Single edits to a minibinder against a bacterial pyrophosphokinase

The target was 2-amino-4-hydroxy-6-hydroxymethyldihydropteridine pyrophosphokinase from Gammaproteobacteria.

Target sequence: MPEPVWTPAYVGMGSNLDDPVRQLDRATASLAALDATRLVAVSAYFRNPPFGPVSQPDFVNAAAALLTRLGPAELLAALKRIEHAQGREPSPALRWGPRVLDLDLLVHGRLRLDLPGLVLPHPGIAQRNFVLLPLAEIAPGLDVPGLGRVRDLLGRVDGTGMERLA

Starting binder sequence: MSETLQLIFQLIKKLIKKVGPKIKENKDPEGKKKLKKLFEEVKNWFVEDFLDLFYTGDDISQEELNKLIDKVEEFIKEFEKI

This is the structural model for those sequences.
């Protein structure tokens, strides 16, 4: 077992329920309370408003940077426990719809893993403006293993539809 | 430069940014004294220990990085007590 060391890790956060800002605030507090982990930075929140005249739930995203002594599986498990504790009362009306909280492990050190339930870097990172835009705010120079720098990845995706919140 | 070192620097910057306004807001003379002492300790450590390693960062071992983070954690905990 390698000796536990402080390792940089990055987490994507998302919510699209009625008060998603409150959900992300709570998630941030939970991240700050994680054992063996220091929350370093959280991006501004970004909203992706619906297109067209029909009212739809807002989706709010952010990114967090951590220093952690948790391994990738341990950190992922901790993130899943936060998701469960915060949004564990699924209703039938939300079966196919929005989720209270999504926490995605984006990057853990320099690891490249392709294991069942644990893929690092996160497989959607290079294509998702709602991940890259918040991540670029706190870590534009981060070199995502095998994919390149966040600011370069951000330049390859369509940034339209994202609104930075206060 | 390592991503770890950049994150350590962000933590230090955030701590320094919090201490200054807290000194101005604190009406307790003992609290102000403790905050000023902490600010000087962080500043001295930054100049004497961190800055040299930051500029020569390719020589920093993981053990040294852990020690830097542990020291920053100590400063943050001291700040939170005040």
């Amino acid at each position: 077992m390698p000796e536990p060391v402080w390792t940089p890790a990055y987490v994507g956060m998302g919510s699209n329920l009625d008060d998603p800002v409150r959900q992300l605030d709570r998630a941030t507090a939970s991240l700050a309370a994680l054992d063996a982990t220091r929350l370093v930075a959280v991006s501004a929140y970004f909203r992706n408003p619906p297109f067209g005249p029909v009212s739809q739930p807002d989706f709010v995203n952010a990114a967090a940077a951590l220093l952690t002594r948790l391994g990738p599986a341990e950190l992922l498990a901790a993130l899943k426990r936060i998701e469960h504790a915060q949004g564990r009362e699924p209703s039938p009306a939300l079966r196919w719809g929005p989720r209270v909280l999504d926490l995605d492990l984006l990057v853990h050190g320099r690891l490249r893993l392709d294991l069942p339930g644990l893929v690092l870097p996160h497989p959607g990172i290079a294509q998702r403006n709602f991940v890259l835009l918040p991540l670029a705010e706190i870590a534009p120079g981060l070199d995502v293993p095998g994919l390149g720098r966040v600011r370069d990845l951000l330049g390859r995706v369509d940034g339209t539809g994202m609104e930075r919140l206060a | 430069m390592s991503e770890t070192l950049q994150l350590i620097f962000q933590l230090i910057k955030k701590l320094i940014k919090k201490v200054g306004p807290k000194i101005k807001e604190n009406k307790d003379p003992e609290g102000k004294k403790k905050l000023k002492k902490l600010f000087e300790e962080v500043k001295n450590w930054f100049v004497e220990d961190f800055l040299d390693l930051f500029y020569t960062g390719d020589d920093i071992s993981q053990e040294e990085l852990n020690k830097l983070i542990d020291k920053v954690e100590e400063f943050i905990k001291e700040f939170e007590k005040i």

All structures and binding outcomes were computed from models of the complex, and none was measured.

The first mutant, E3L, was flagged for a large predicted loss of affinity against the starting design, which was the initial template (the best design so far). Binder E3, in helix 1, had packed against target P8 and L142. Leucine might seem suited to these nonpolar neighbours, but the mutant could not be placed on the target with confidence. The contacts therefore offered no explanation, and the edit was dropped.

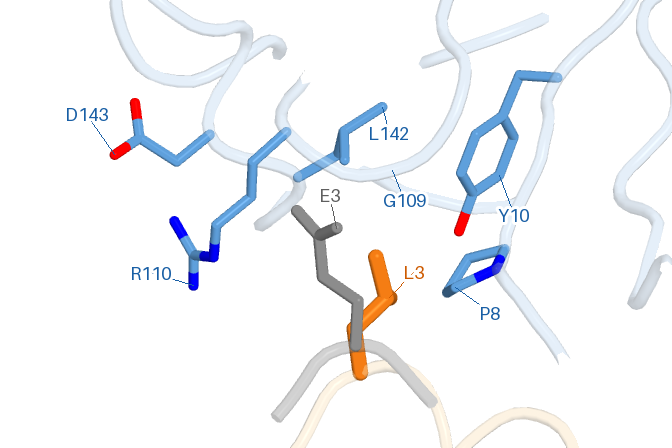
E3L near target P8, Y10 and L142, with the old side chain in gray, the new one in orange and target residues in blue. Each close-up shows one of several predicted models, with close polar atoms joined by dashes; the text follows the consensus of the predictions, so the two can differ.

For N66Q, the computed call was weaker binding than the template. Binder N66, in helix 3, had packed against target V5 and hydrogen-bonded to the backbone of target W6. Glutamine kept both interactions and also packed on W6. However, binder Q62 lost its hold on V5 and the W6 backbone, and binder L11 no longer touched target R38. The extra methylene may have let the amide reach its partner only at the expense of the surrounding fit. N66 was retained.

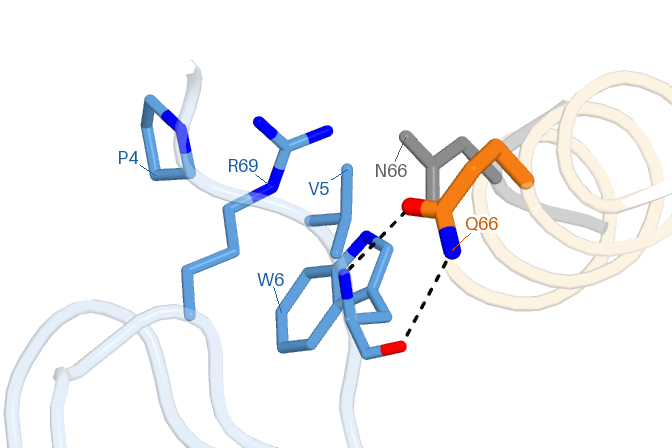
N66Q with target P4, V5, W6 and R69.

I69M left the design a much stronger binder in the prediction. Binder I69, in helix 3, had packed against target W6 and L67, and methionine had the same partners. Elsewhere, binder E3 gained packing on target A139 and G141, and binder K14 added a hydrogen bond to the backbone of target L39, while binder D70 lost its hydrogen bond to W6. Methionine is unbranched and more flexible than isoleucine, so it may have fitted this hydrophobic patch more closely and let the helices settle. This mutant became the template.

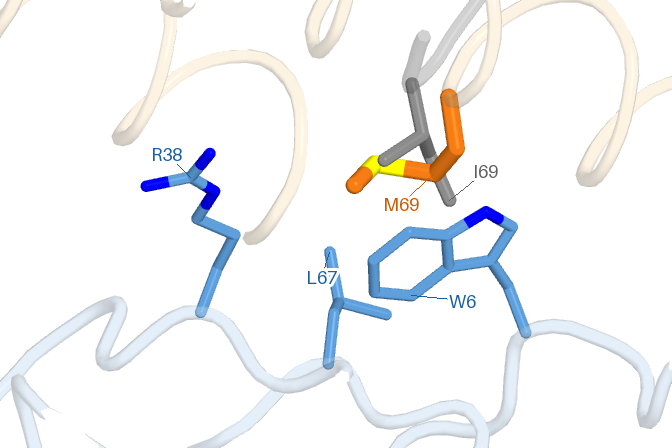
I69M with target W6, R38 and L67.

D70N was flagged as probably making no difference to predicted affinity. In this template, binder D70 in helix 3 only grazed target W6. Asparagine made similarly faint contact with target E3, P4 and W6. With the aspartate so little engaged, exchanging its charge for a neutral amide of similar size apparently cost nothing. The edit was not carried forward.

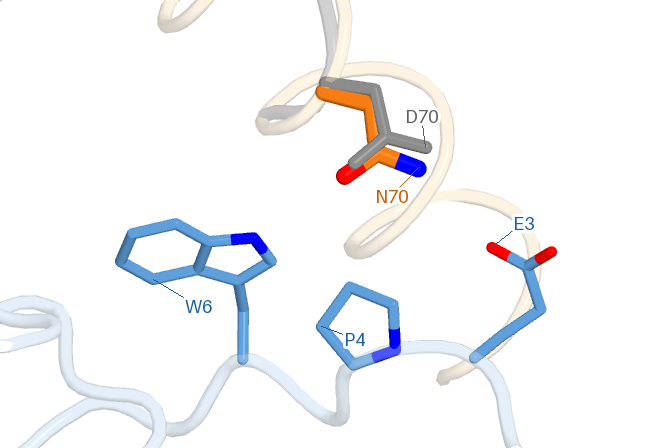
D70N with target E3, P4 and W6.

The call on K14T was that modelled binding stayed about level with the template. Binder K14, in helix 1, had hydrogen-bonded to the backbone of target L39 and V40, whereas the shorter threonine had no lasting contact with the target. Binder M69 gained packing on target R38, and binder D70 recovered its hydrogen bond to target W6. In exchange, binder E3 left target A139 and G141, and binder L65 left W6. The lysine's hydrogen bonds thus appeared dispensable, or were offset by these shifts. The template was unchanged.

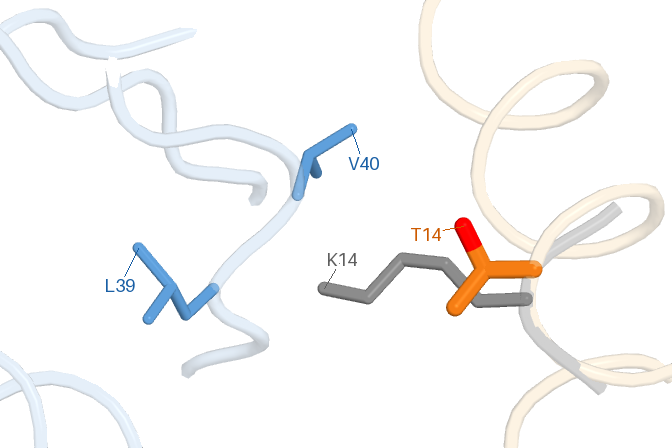
K14T with target L39 and V40.

With E73D, the design was predicted to be a stronger binder. Binder E73, in helix 3, had packed against target W6 and R38 and formed a salt bridge with R38. Aspartate kept the salt bridge and the W6 contact but no longer packed on the arginine, which binder M69 now did instead. Binder D70 regained its hydrogen bond to W6, while binder Q62 lost its bond to the W6 backbone and binder E3 left target A139 and G141. The shorter acid may have held the same charge pair with less flexibility while leaving room for the methionine. The edit was adopted, giving a template with both I69M and E73D.

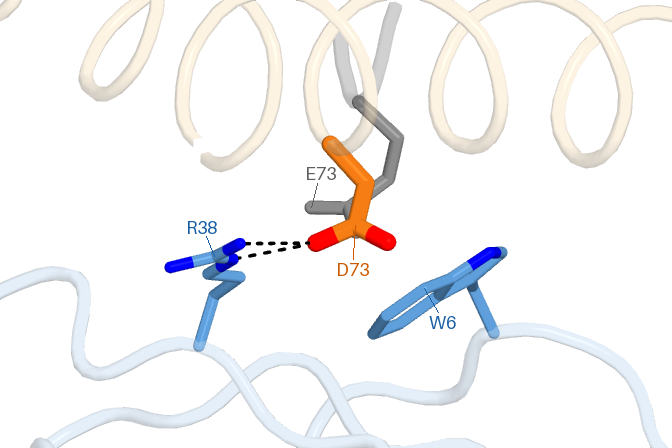
E73D with target W6 and R38.

K14R drew a flag for a large drop in predicted affinity. The template's K14 hydrogen-bonded to the backbone of target V40, and arginine bonded to the backbone of target L39 instead. Binder L65 gained contact with target W6, but binder Q10, L11 and N66 lost their packing on target V40, R38 and V5, respectively. Since threonine had been tolerated here earlier, the likelier problem was the bulk of the guanidinium group displacing helix 1, rather than the loss of a particular hydrogen bond. The edit was discarded.

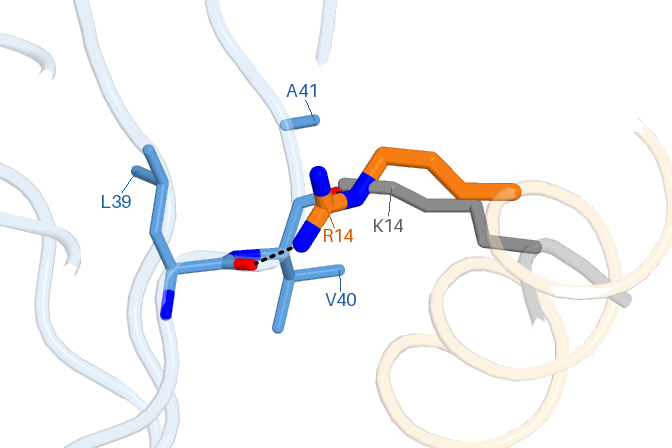
K14R with target L39, V40 and A41.

N66Q was then made on the current template, and the computed call was much weaker binding. This time glutamine hydrogen-bonded to target W6 without preserving the asparagine's backbone bond or its packing on target V5. Binder D70 lost both its hydrogen bond to W6 and its salt bridge with target R69, and binder D73 came away from W6. In both backgrounds, then, lengthening this side chain disturbed other helix 3 contacts, which suggested that asparagine had the reach the site required. N66 again stayed.

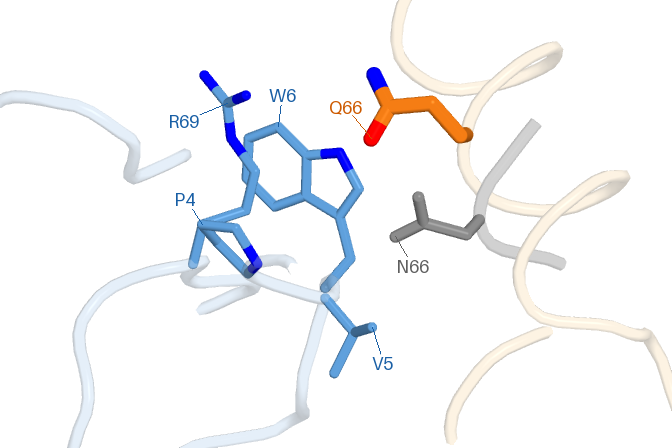
N66Q with target P4, V5, W6 and R69.

L11F left the design a far weaker binder in the model. Binder L11, in helix 1, packed against target R38 and V40, as did the phenylalanine. Around it, binder L7 lost target P8 and L67, and binder Q10 lost V40, although binder E3 gained packing on target A139 and G141 and a hydrogen bond to the G141 backbone. The rigid ring probably took up too much space, tilting the helix off the nonpolar strand surface, and the new contacts at its end did not compensate. Leucine was kept.

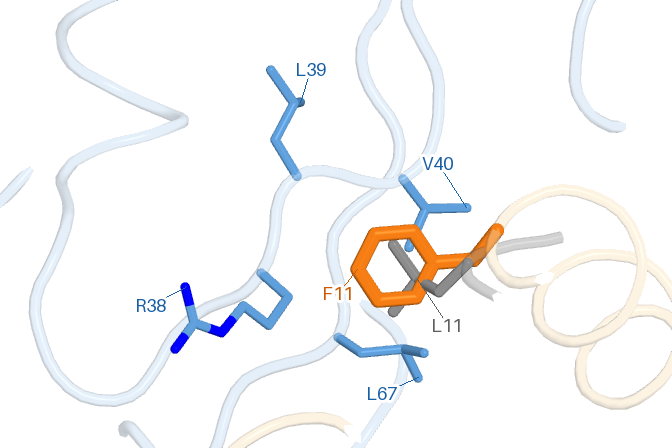
L11F with target R38, L39, V40 and L67.

The flag on K14W was a large predicted loss of affinity. Tryptophan replaced the lysine that had hydrogen-bonded to the backbone of target V40, and no reliable bound arrangement emerged, so the new contacts could not be assessed. Taken with the threonine and arginine mutants, the result was consistent with a position that could accept a smaller side chain but not a bulkier one. The template stood.

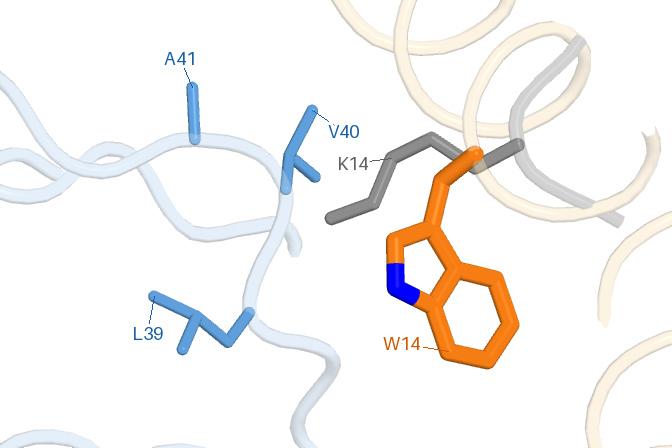
K14W with target L39, V40 and A41.

For E3L on the current template, the call was essentially unchanged predicted binding. Binder E3 now packed against target P8 and Y10 and hydrogen-bonded to Y10. Leucine kept the packing and gave up the hydrogen bond, so nonpolar contact seemed sufficient in this setting. The same edit had been strongly unfavorable in the starting design. The contacts did not explain that difference, which showed that an edit's effect could depend on the rest of the binder. E3 was retained.

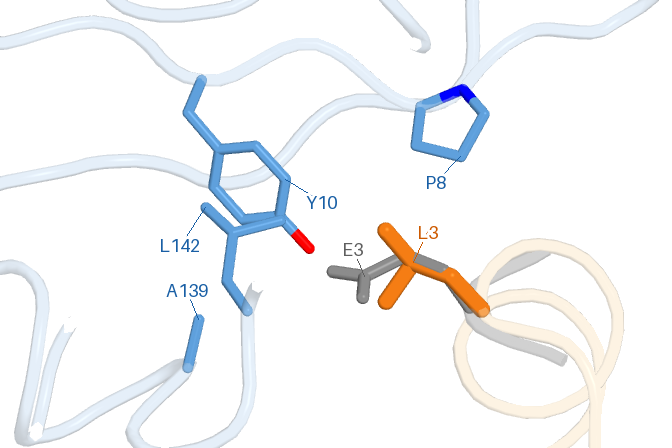
E3L with target P8, Y10, A139 and L142.

L11Y was predicted to leave the design a much weaker binder. Like the leucine it replaced, tyrosine packed on target R38 and V40. However, binder Q10 lost V40, and in helix 3 binder N66 lost both its packing on target V5 and its hydrogen bond to the backbone of target W6. Both aromatic residues tried here had kept the local partners while costing contacts elsewhere, which pointed to ring size more than the hydroxyl group. The edit was not kept.

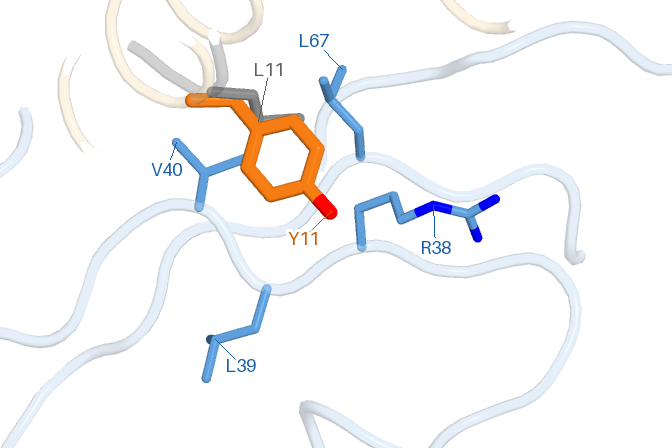
L11Y with target R38, L39, V40 and L67.

L7P was flagged for a steep fall in computed affinity. Binder L7, in helix 1, lay against the nonpolar patch formed by target P8, V40 and L67. Proline still touched V40 and L67 but lost P8, and binder Q62 regained its hydrogen bond to the backbone of target W6. Proline has less reach than leucine and lacks the amide hydrogen needed for helical hydrogen bonding, so it may have both underfilled the patch and distorted the helix. L7 remained in place.

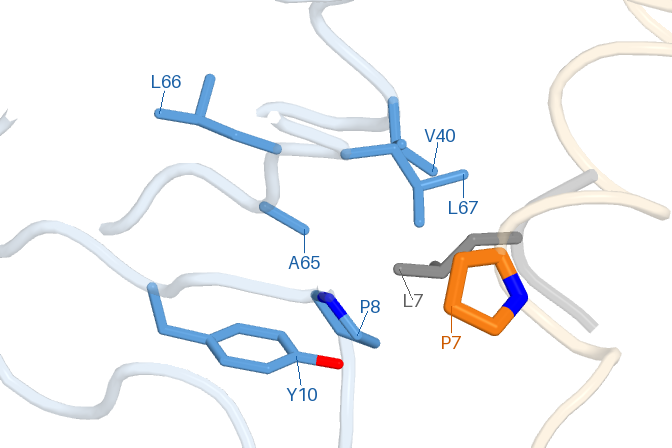
L7P with target P8, Y10, V40 and L67.

The computed call on I76A was weakened binding relative to the template. Binder I76, in helix 3, packed against target R38, whereas alanine scarcely reached it. Arginine offers a nonpolar stem as well as a charged tip, and the isoleucine probably contributed by covering part of that side chain. The edit was set aside.

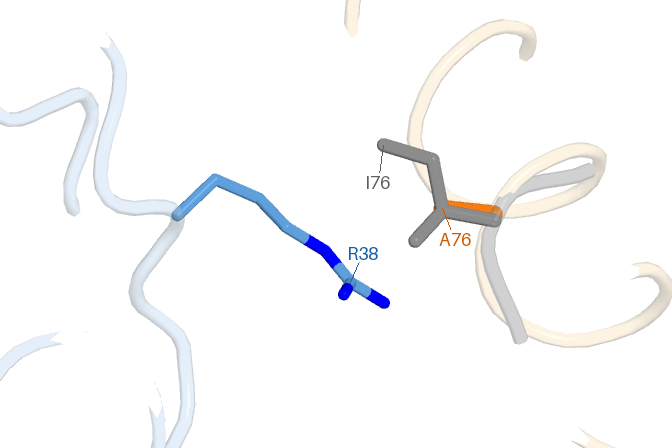
I76A with target R38.

E80Q left the design a weaker binder by prediction. Binder E80, near the end of helix 3, formed a salt bridge with target R38, but glutamine only brushed the arginine. Because the two side chains are nearly the same size, the loss most likely reflected the missing negative charge. Glutamate was retained.

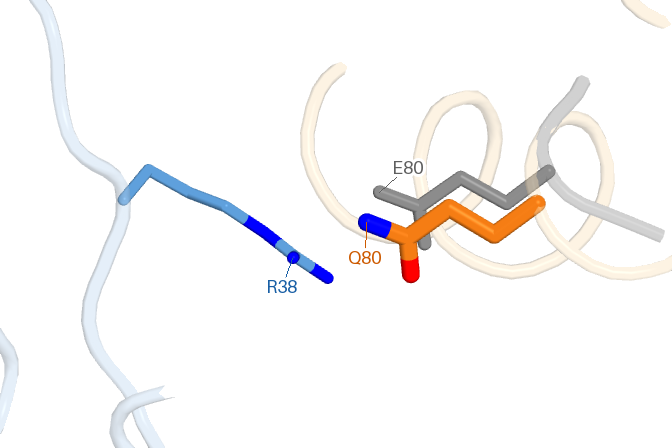
E80Q with target R38.

The flag on D70K was a large decline in modelled affinity. In this template, binder D70 hydrogen-bonded to target W6 and formed a salt bridge with target R69. Lysine held no consistent contact with the target. Binder N66 also lost target V5 and the W6 backbone, and binder D73 lost W6, although binder L65 gained contact with it. A long, positive side chain near R69 was probably repelled and may have pushed this part of helix 3 away. The neutral D70N had been harmless, but it was made when the aspartate was hardly engaged. D70 was kept.

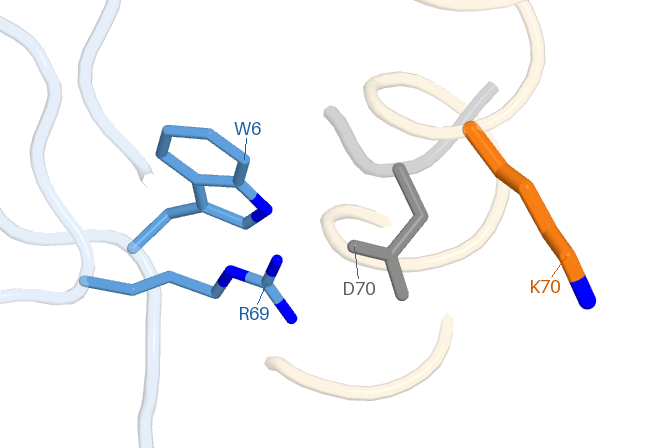
D70K with target W6 and R69.

For I76Y, the call was much weaker predicted binding than the template. Tyrosine packed on target R38, as isoleucine had, but the interface shifted around it. Binder Q10, L11 and K14 all lost their contacts with target V40. New packing of binder L65 on target W6 and binder V72 on R38, and a hydrogen bond from Q10 to the backbone of target I138, did not make up the loss. With alanine also unfavorable, position 76 appeared to need enough bulk to reach R38 but not so much as to dislodge helix 1. The edit was dropped.

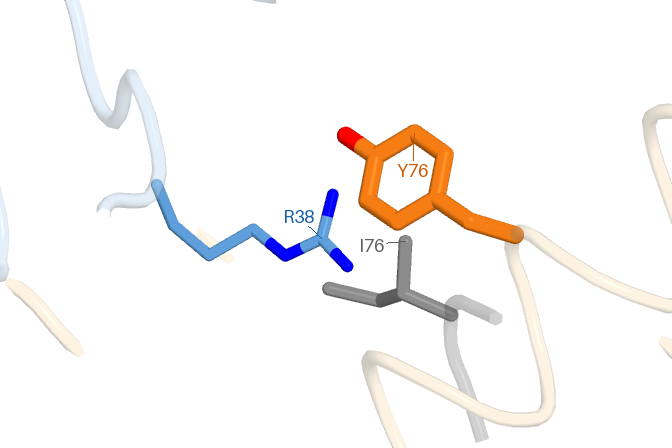
I76Y with target R38.

The best design overall carried I69M and E73D. It had a confidently modelled interface and was predicted to bind much more strongly than the starting design.

Final binder sequence: MSETLQLIFQLIKKLIKKVGPKIKENKDPEGKKKLKKLFEEVKNWFVEDFLDLFYTGDDISQEELNKLMDKVDEFIKEFEKI

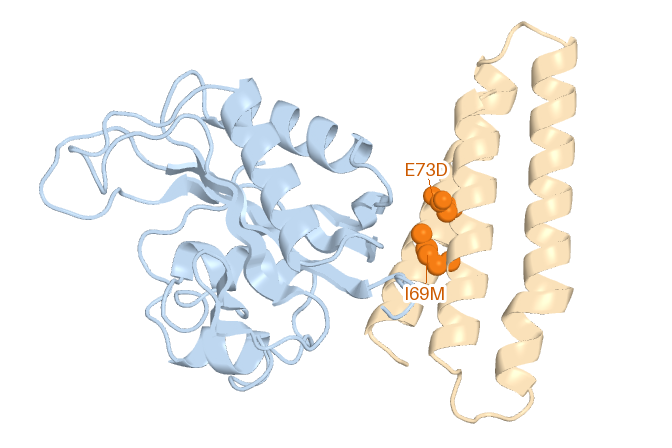
The final complex, with the target in pale blue, the binder in pale orange and the side chains that differ from the start as orange spheres.

Overall, the predictions favored a binder that covered the target's nonpolar patch at W6, P8, V40 and L67 with aliphatic side chains of moderate size: leucine at binder positions 7 and 11 and a flexible methionine at 69. Target R38 was best met by acids at binder positions 73 and 80, with aspartate preferred at 73, together with isoleucine packing from position 76. At the target's V5 and W6 loop, the models favored the short amide of binder N66, with binder D70 bridging W6 and target R69. Binder positions 3 and 14 were more permissive, accepting leucine and threonine respectively, though each in only one template and without gain. The predictions disfavored aromatic rings at binder positions 11, 14 and 76, arginine at 14, glutamine at 66, proline at 7, a positive charge at 70, and removal of the bulk at 76 or the charge at 80.